# Binding a helical face of a periplasmic chaperone

How can a small protein grip a long helical surface where oily side chains lie among charged and polar ones? Covering hydrocarbon is generally favorable, but any polar group covered along with it loses its water and needs a new partner. That is the problem posed by this target, a periplasmic chaperone from Bacteroidota, or possibly one domain of it. All structures and binding outcomes here come from computer prediction, and none is measured in an assay.

Target sequence: MTKSIKLLAIIFILATGAIQAQTLKFGHINSTQLLTQMPETKMADSTLQKFGTTLEAQLKTMTNEYQSKVTEFRANEATMSEPIKEAKAKEINDLETRIQDFQESAQTSLQKKKEEIYTPIIKKAEDAIKGIAKEKGYSYIFDTSVGVVLYAQESDDIMPLVKAKLGLK

Starting minibinder, 86 residues: RKEIAQKIEERMEEVARQLEEEAEEGDEEDAERLRRFADIFRRQLSQFRELVSEEDPYAFLRNPKATRLILSLFFLSFFLQVYLLF

The binder lays helix 4 along the site, flanked by contacts from helices 1 and 3. Each trial mutates the reference, meaning the best binder so far, and is compared with it.

## Helix 4 and the C-terminal tail

Trial 1. What happens when the binder changes leucine 80 to alanine and phenylalanine 86 to leucine?

Prediction: The result is a better predicted binder and becomes the reference. Position 80 has no steady target contact in either form. At the tail, Phe86 touches only target Leu48, whereas Leu86 also reaches Leu110 and Lys114, hydrogen bonding to the latter through a backbone atom. Leucine may fit this oily patch more easily, although binder Leu85 gives up some packing and either mutation could contribute.

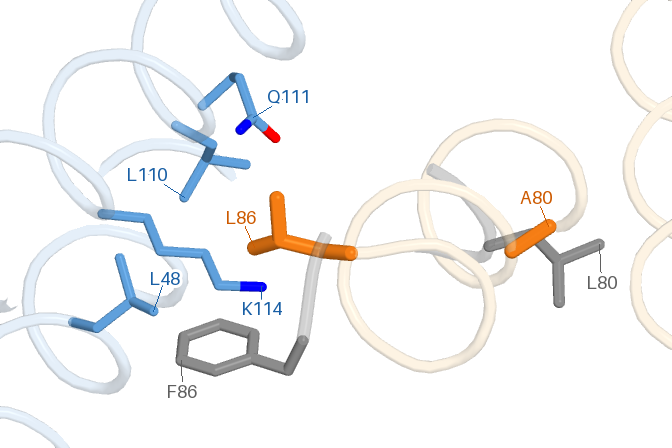
Phenylalanine 86 to leucine and leucine 80 to alanine near target Leu48, Leu110 and Lys114, with the old binder laid onto the new pose, old side chains gray, new ones orange and target residues blue. Throughout, dashed lines are the polar contacts of just the one model drawn; the text counts only contacts that most of the models share.

Trial 2. How does the binder fare with phenylalanine 78 to arginine and tyrosine 83 to valine?

Prediction: It is a far poorer predicted binder, with no reliable placement on the target. In the reference, Phe78 rests on target Leu55, Glu56 and Leu59, and Tyr83 hydrogen bonds to Glu56. Putting a charge against two leucines is plausibly costly, but valine's inability to hydrogen bond may also matter.

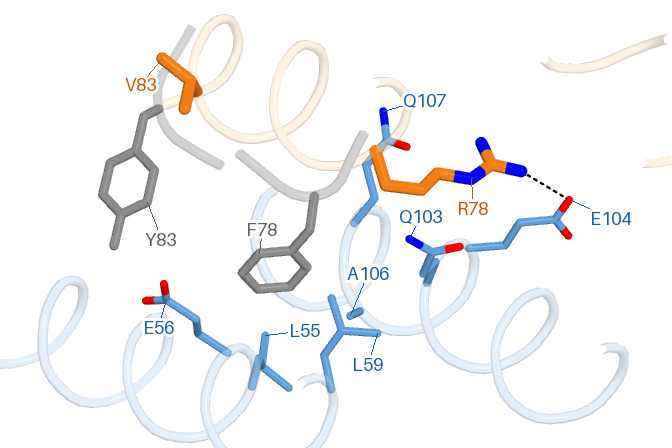
Phenylalanine 78 to arginine and tyrosine 83 to valine, with target Leu55, Glu56 and Leu59.

## The flanking contacts of helices 1 and 3

Trial 3. What follows from lysine 7 to arginine, glutamate 9 to isoleucine, aspartate 27 to proline and phenylalanine 60 to tyrosine?

Prediction: These give a better predicted binder, and all four carry forward. Only Tyr60 steadily contacts the target. Phenylalanine merely grazes target Tyr66 and Glu96, while tyrosine packs against Glu96 and hydrogen bonds to both it and Asn93, partners that binder Arg1 now loses. A hydroxyl suits this polar spot, though its effect is not isolated. Binder Arg11 also gains a salt bridge to target Asp101.

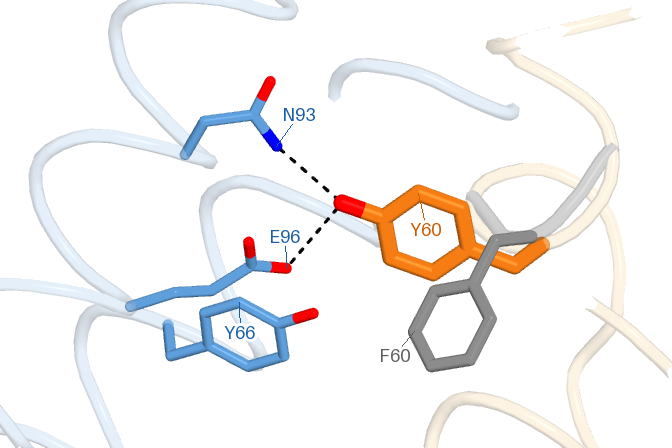
Phenylalanine 60 to tyrosine, with target Tyr66, Asn93 and Glu96.

Trial 4. What is the effect of arginine 62 to threonine with tyrosine 83 to phenylalanine?

Prediction: The pair makes a far poorer predicted binder. Thr62 touches target Phe73, Arg74 and Glu77 but cannot keep arginine's salt bridge to Glu77. Phe83, lacking a hydroxyl, loses its hold on target Glu56. Two acidic groups each lose a partner, and either loss could contribute.

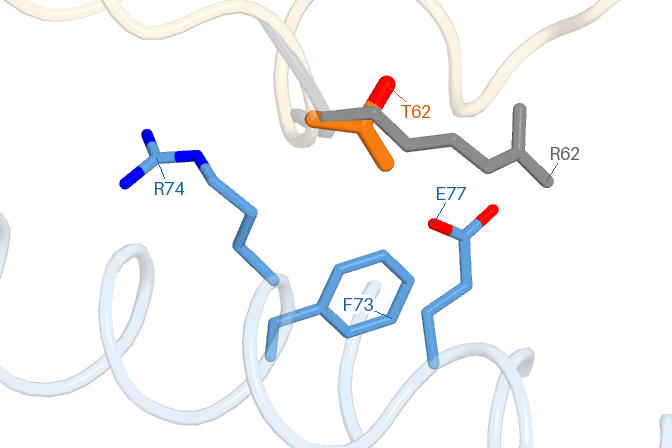
Arginine 62 to threonine, with target Phe73, Arg74 and Glu77.

## The glutamine-rich stretch beneath helix 4

Trial 5. How do isoleucine 4 to proline and leucine 85 to alanine compare with the reference?

Prediction: The design is a comparable predicted binder and is not kept. Pro4 touches target Asn93, as isoleucine does. Leu85 only brushes target Gln107, while the smaller alanine settles against Gln107, Leu110 and Gln111. Losses elsewhere, including binder Tyr58's hydrogen bond to target Glu82, may offset that closer fit.

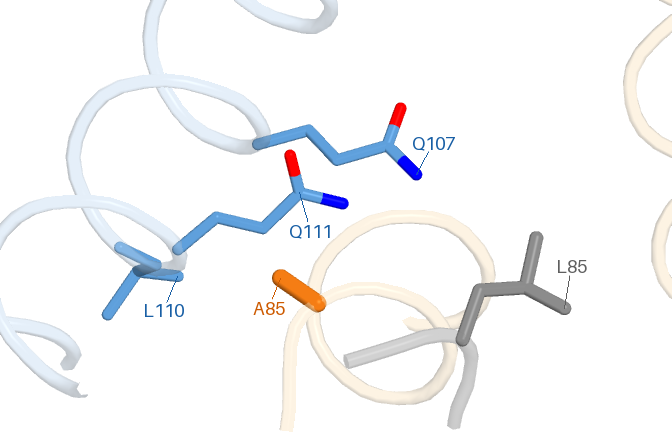
Leucine 85 to alanine near target Gln107, Leu110 and Gln111, with the old binder laid onto the new pose.

Trial 6. What comes of isoleucine 8 to methionine and glutamine 81 to arginine?

Prediction: It is neither a better nor a poorer predicted binder, so the reference stands. Met8 repeats isoleucine's contacts with target Glu96 and Gln100. Arg81 retains glutamine's contacts with target Gln103 and Gln107 and adds a salt bridge to Glu104. Ion pairs must compete with water, which may explain why this one brings no evident gain.

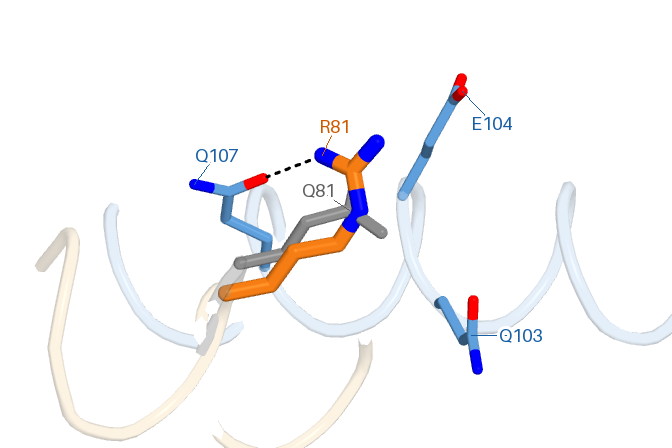
Glutamine 81 to arginine, with target Gln103, Glu104 and Gln107.

Trial 7. What happens with valine 82 to methionine and leucine 85 to alanine?

Prediction: A better predicted binder emerges and becomes the reference. Val82 reaches only target Ala106, but the longer, flexible methionine extends to Gln107 and Leu110. Ala85 again nestles against target Gln107, Leu110 and Gln111. Since trial 5 includes Ala85 without a gain, Met82 or the pairing is the likelier cause. Binder Tyr83 loses its hydrogen bond to target Glu56, so that bond appears dispensable.

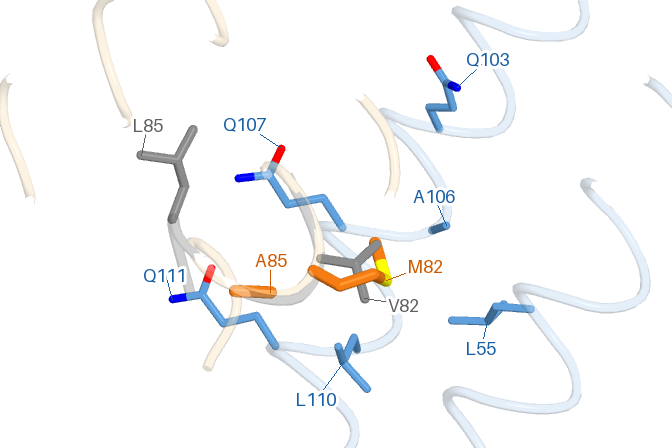
Valine 82 to methionine and leucine 85 to alanine, with target Ala106, Gln107, Leu110 and Gln111.

## Around target Glu77 and the leucine patches

Trial 8. How does the binder respond to arginine 62 to aspartate and phenylalanine 78 to leucine?

Prediction: It becomes a much poorer predicted binder. Asp62 replaces the salt bridge to target Glu77 with a close approach of two negative charges. Leu78 keeps phenylalanine's contacts with target Glu56, Leu59 and Gln103 but misses Leu55. Repulsion and reduced coverage are both plausible causes.

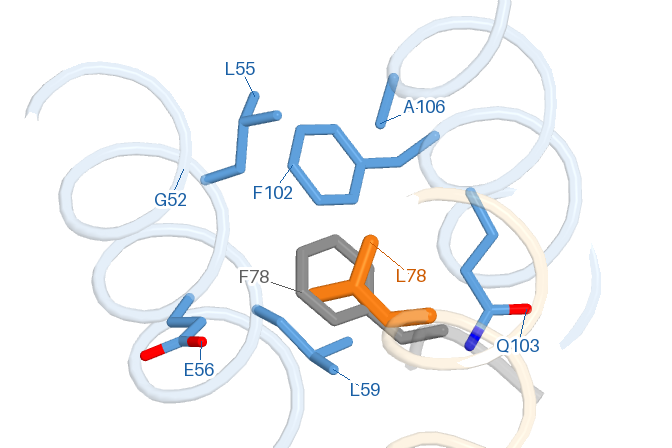
Phenylalanine 78 to leucine, with target Leu55, Glu56, Leu59 and Gln103.

Trial 9. What results from isoleucine 4 to proline, glutamate 32 to arginine, arginine 62 to lysine and phenylalanine 75 to threonine?

Prediction: This is an about equally good predicted binder, and the reference stays. Position 4 still touches target Asn93, and position 32 remains off the interface. Lys62 lies against target Glu77 without a salt bridge, so a nearby positive charge may suffice. Thr75 gives up the ring's packing on target Leu59, Lys60 and Thr63 at no apparent net cost.

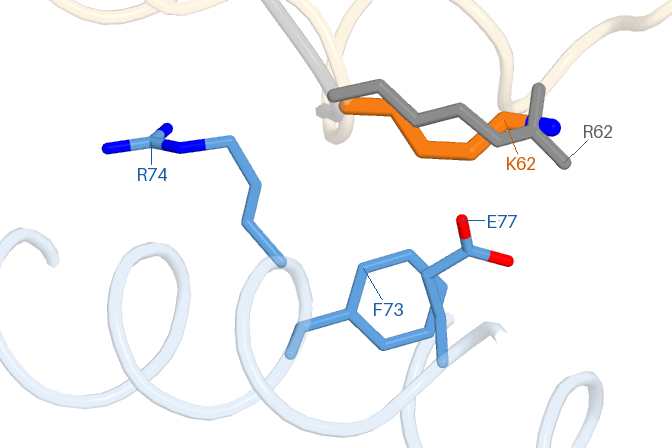
Arginine 62 to lysine, with target Phe73, Arg74 and Glu77.

Trial 10. What about arginine 11 to valine, serine 77 to methionine, glutamine 81 to glutamate and leucine 86 to lysine?

Prediction: Together they yield a poorer predicted binder. Val11 loses the salt bridges to target Asp101 and Glu104, and Lys86 loses the packing on target Leu48 and Leu110. Glu81 hydrogen bonds to target Gln107 but leaves Gln103, against which Met77 now packs more fully than serine. The lost charge pairing and oily contact may outweigh these additions.

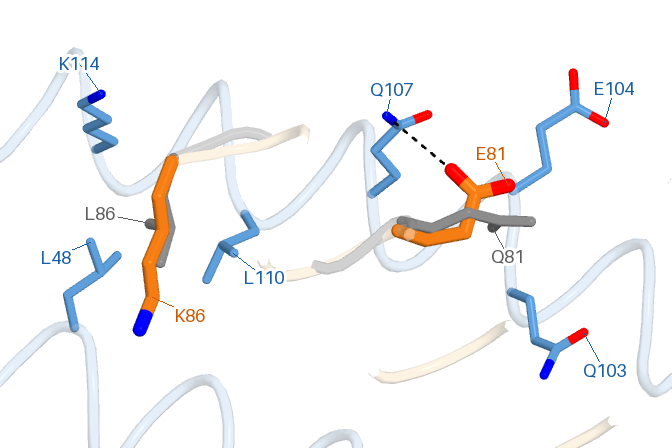
Glutamine 81 to glutamate and leucine 86 to lysine, with target Leu48, Gln103, Gln107 and Leu110.

Trial 11. What is the outcome of glutamate 25 to lysine, serine 72 to glutamine, phenylalanine 75 to threonine and phenylalanine 79 to tyrosine?

Prediction: The design is a similar predicted binder and is not adopted. Positions 25 and 72 make no steady target contact before or after. Tyr79 adds a hydrogen bond to its packing on target Glu56, while Thr75 again sheds the ring's contacts. With trial 9, this suggests that Phe75 contributes less than its packing implies.

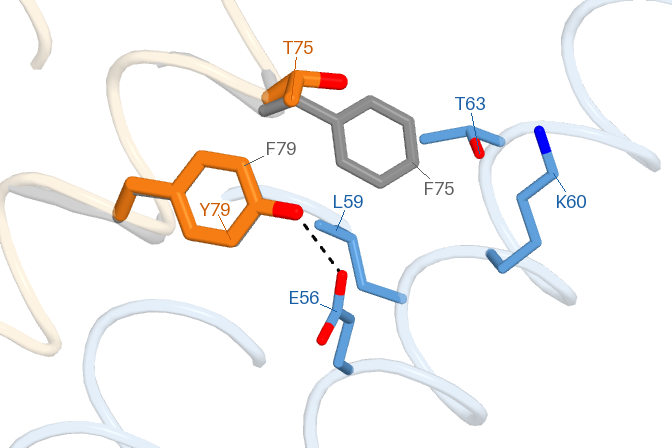
Phenylalanine 75 to threonine and phenylalanine 79 to tyrosine, with target Glu56, Leu59, Lys60 and Thr63.

## The packing face of helix 4 and its polar borders

Trial 12. How do leucine 71 to threonine and alanine 85 to asparagine affect the design?

Prediction: They make it a poorer predicted binder. Thr71 trades leucine's packing on target Thr63, Tyr66 and Gln67 for a hydrogen bond to Gln67. Asn85 gains a backbone-mediated hydrogen bond with target Lys114 but loses Leu110. The new bonds apparently do not repay the lost nonpolar contact.

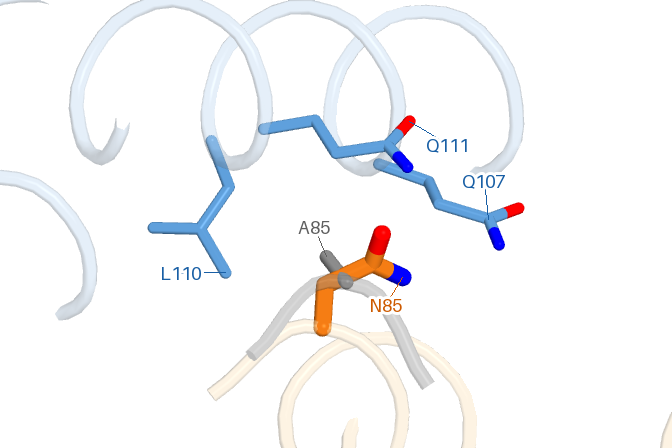
Alanine 85 to asparagine, with target Gln107, Leu110 and Gln111.

Trial 13. What follows from phenylalanine 74 to glutamine and glutamine 81 to glutamate?

Prediction: A far poorer predicted binder results. Phe74 spans target Thr63, Glu96 and Ile99, but glutamine packs only against Ile99, while a backbone-mediated bond with Gln103 persists. Glu81 still touches target Gln103 and Gln107. Losing the central ring is a likely cause, though placing an acid near target Glu104 may also hurt.

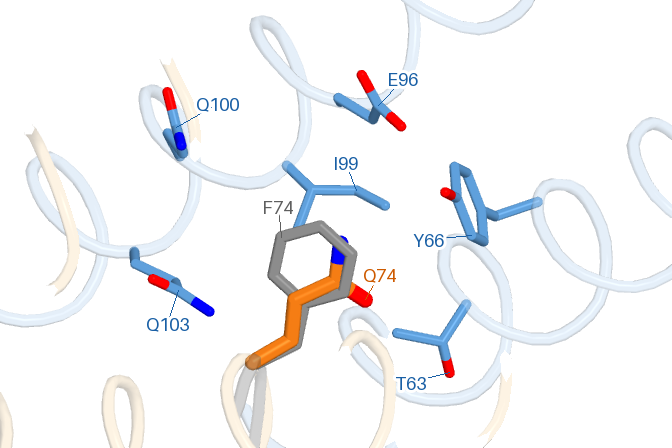
Phenylalanine 74 to glutamine, with target Thr63, Glu96, Ile99 and Gln103.

Trial 14. What happens with methionine 12 to glutamine and arginine 62 to leucine?

Prediction: The binder is predicted to be poorer. Position 12 only skims the target either way. Leu62 packs against target Phe73, Arg74 and Glu77 but offers no charge in place of arginine's. Among the variants at position 62, only the lysine design holds level, suggesting a preference for positive charge, although each carries other mutations.

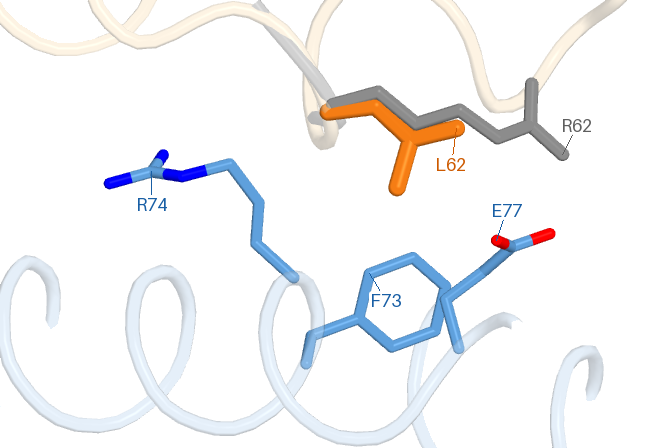
Arginine 62 to leucine, with target Phe73, Arg74 and Glu77.

Trial 15. How does the binder fare with threonine 67 to tryptophan, phenylalanine 74 to valine, phenylalanine 78 to serine and alanine 85 to tyrosine?

Prediction: It is a far poorer predicted binder, and its position on the target is uncertain. Two broadly packed rings disappear. Bulky ones replace Thr67, which hydrogen bonds to target Arg74, and Ala85, which sits against target Leu110. Gaps and crowding are both possible, but there are no trustworthy new contacts to distinguish them.

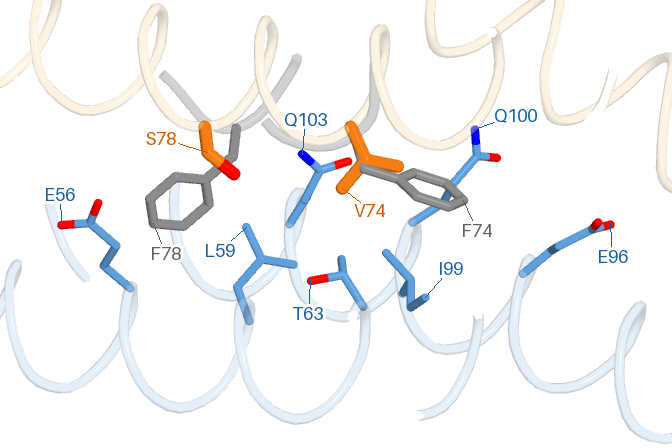
Phenylalanine 74 to valine and phenylalanine 78 to serine, with target Leu59, Thr63 and Ile99.

Trial 16. What is the effect of arginine 11 to glutamate and glutamine 81 to valine?

Prediction: This pair gives a poorer predicted binder. Glu11 still touches target Gln100 but loses the salt bridges to Asp101 and Glu104, bringing its own negative charge close to Glu104. Val81 keeps target Gln107 and loses Gln103. As in trial 10, the acidic patch seems to favor arginine at position 11, though both trials also alter position 81.

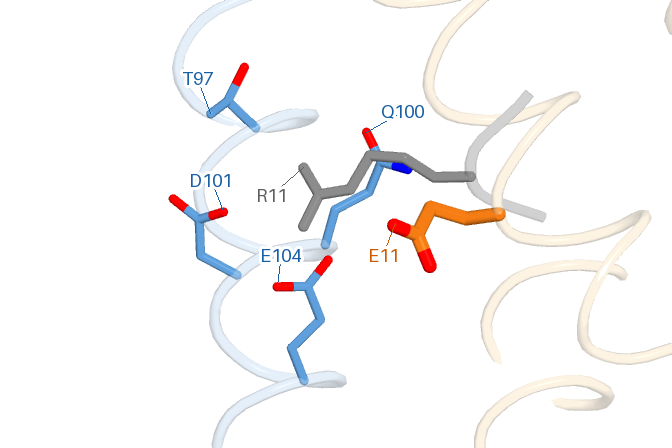
Arginine 11 to glutamate, with target Gln100, Asp101 and Glu104.

Trial 17. What comes of phenylalanine 74 to glutamate, glutamine 81 to serine, methionine 82 to alanine and leucine 84 to glutamate?

Prediction: The outcome is a much poorer predicted binder with no dependable bound arrangement. Glutamate replaces a ring that lies against target Ile99 and the acidic Glu96. Ser81 and Ala82 shorten side chains that pack on target Gln107, which Leu84 only grazes. Charge mismatch and lost packing could both contribute.

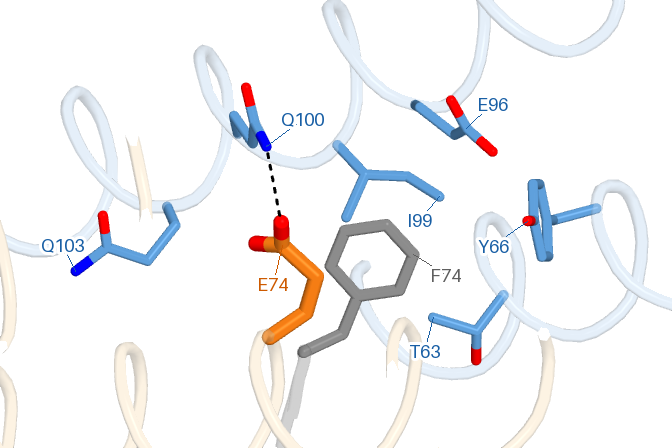
Phenylalanine 74 to glutamate, with target Thr63, Glu96 and Ile99.

## What this target wants from a binder

The best design is that of trial 7, which combines the mutations of trials 1, 3 and 7. It is a far better predicted binder than the start, with a confidently modelled interface.

Its sequence: RKEIAQRIIERMEEVARQLEEEAEEGPEEDAERLRRFADIFRRQLSQFRELVSEEDPYAYLRNPKATRLILSLFFLSFFAQMYLAL

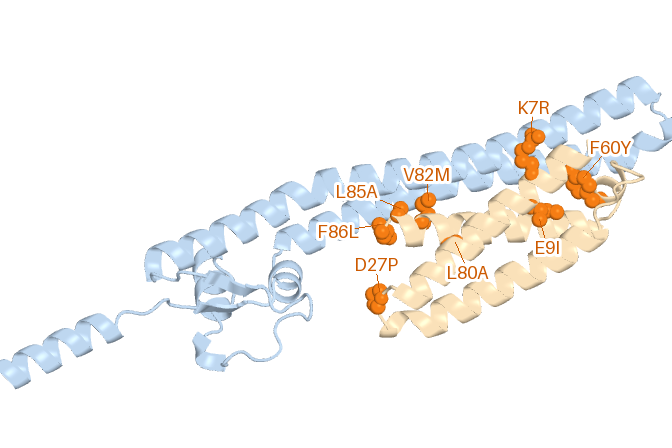
The whole final complex, with the target pale blue, the binder pale orange and side chains that differ from the start as orange spheres.

Because mutations come in groups, preferences at single positions are inferences. The predictions favor a hydrophobic ridge on binder helix 4: Leu71 against target Tyr66, Phe74 against target Ile99, and Phe78 against target Leu55 and Leu59. Around target Leu110, they favor a long nonpolar Met82, a small Ala85 and Leu86, which also reaches target Leu48.

At the borders, they favor binder Arg11 facing target Asp101 and Glu104, arginine or lysine at 62 facing target Glu77, and Tyr60 hydrogen bonding to target Asn93 and Glu96. Binder position 81 appears to accept glutamine or arginine, and positions 4 and 75 seem tolerant. The predictions argue against shrinking the rings at binder positions 74 and 78, making the ridge polar, or placing acids opposite the target's acidic patches.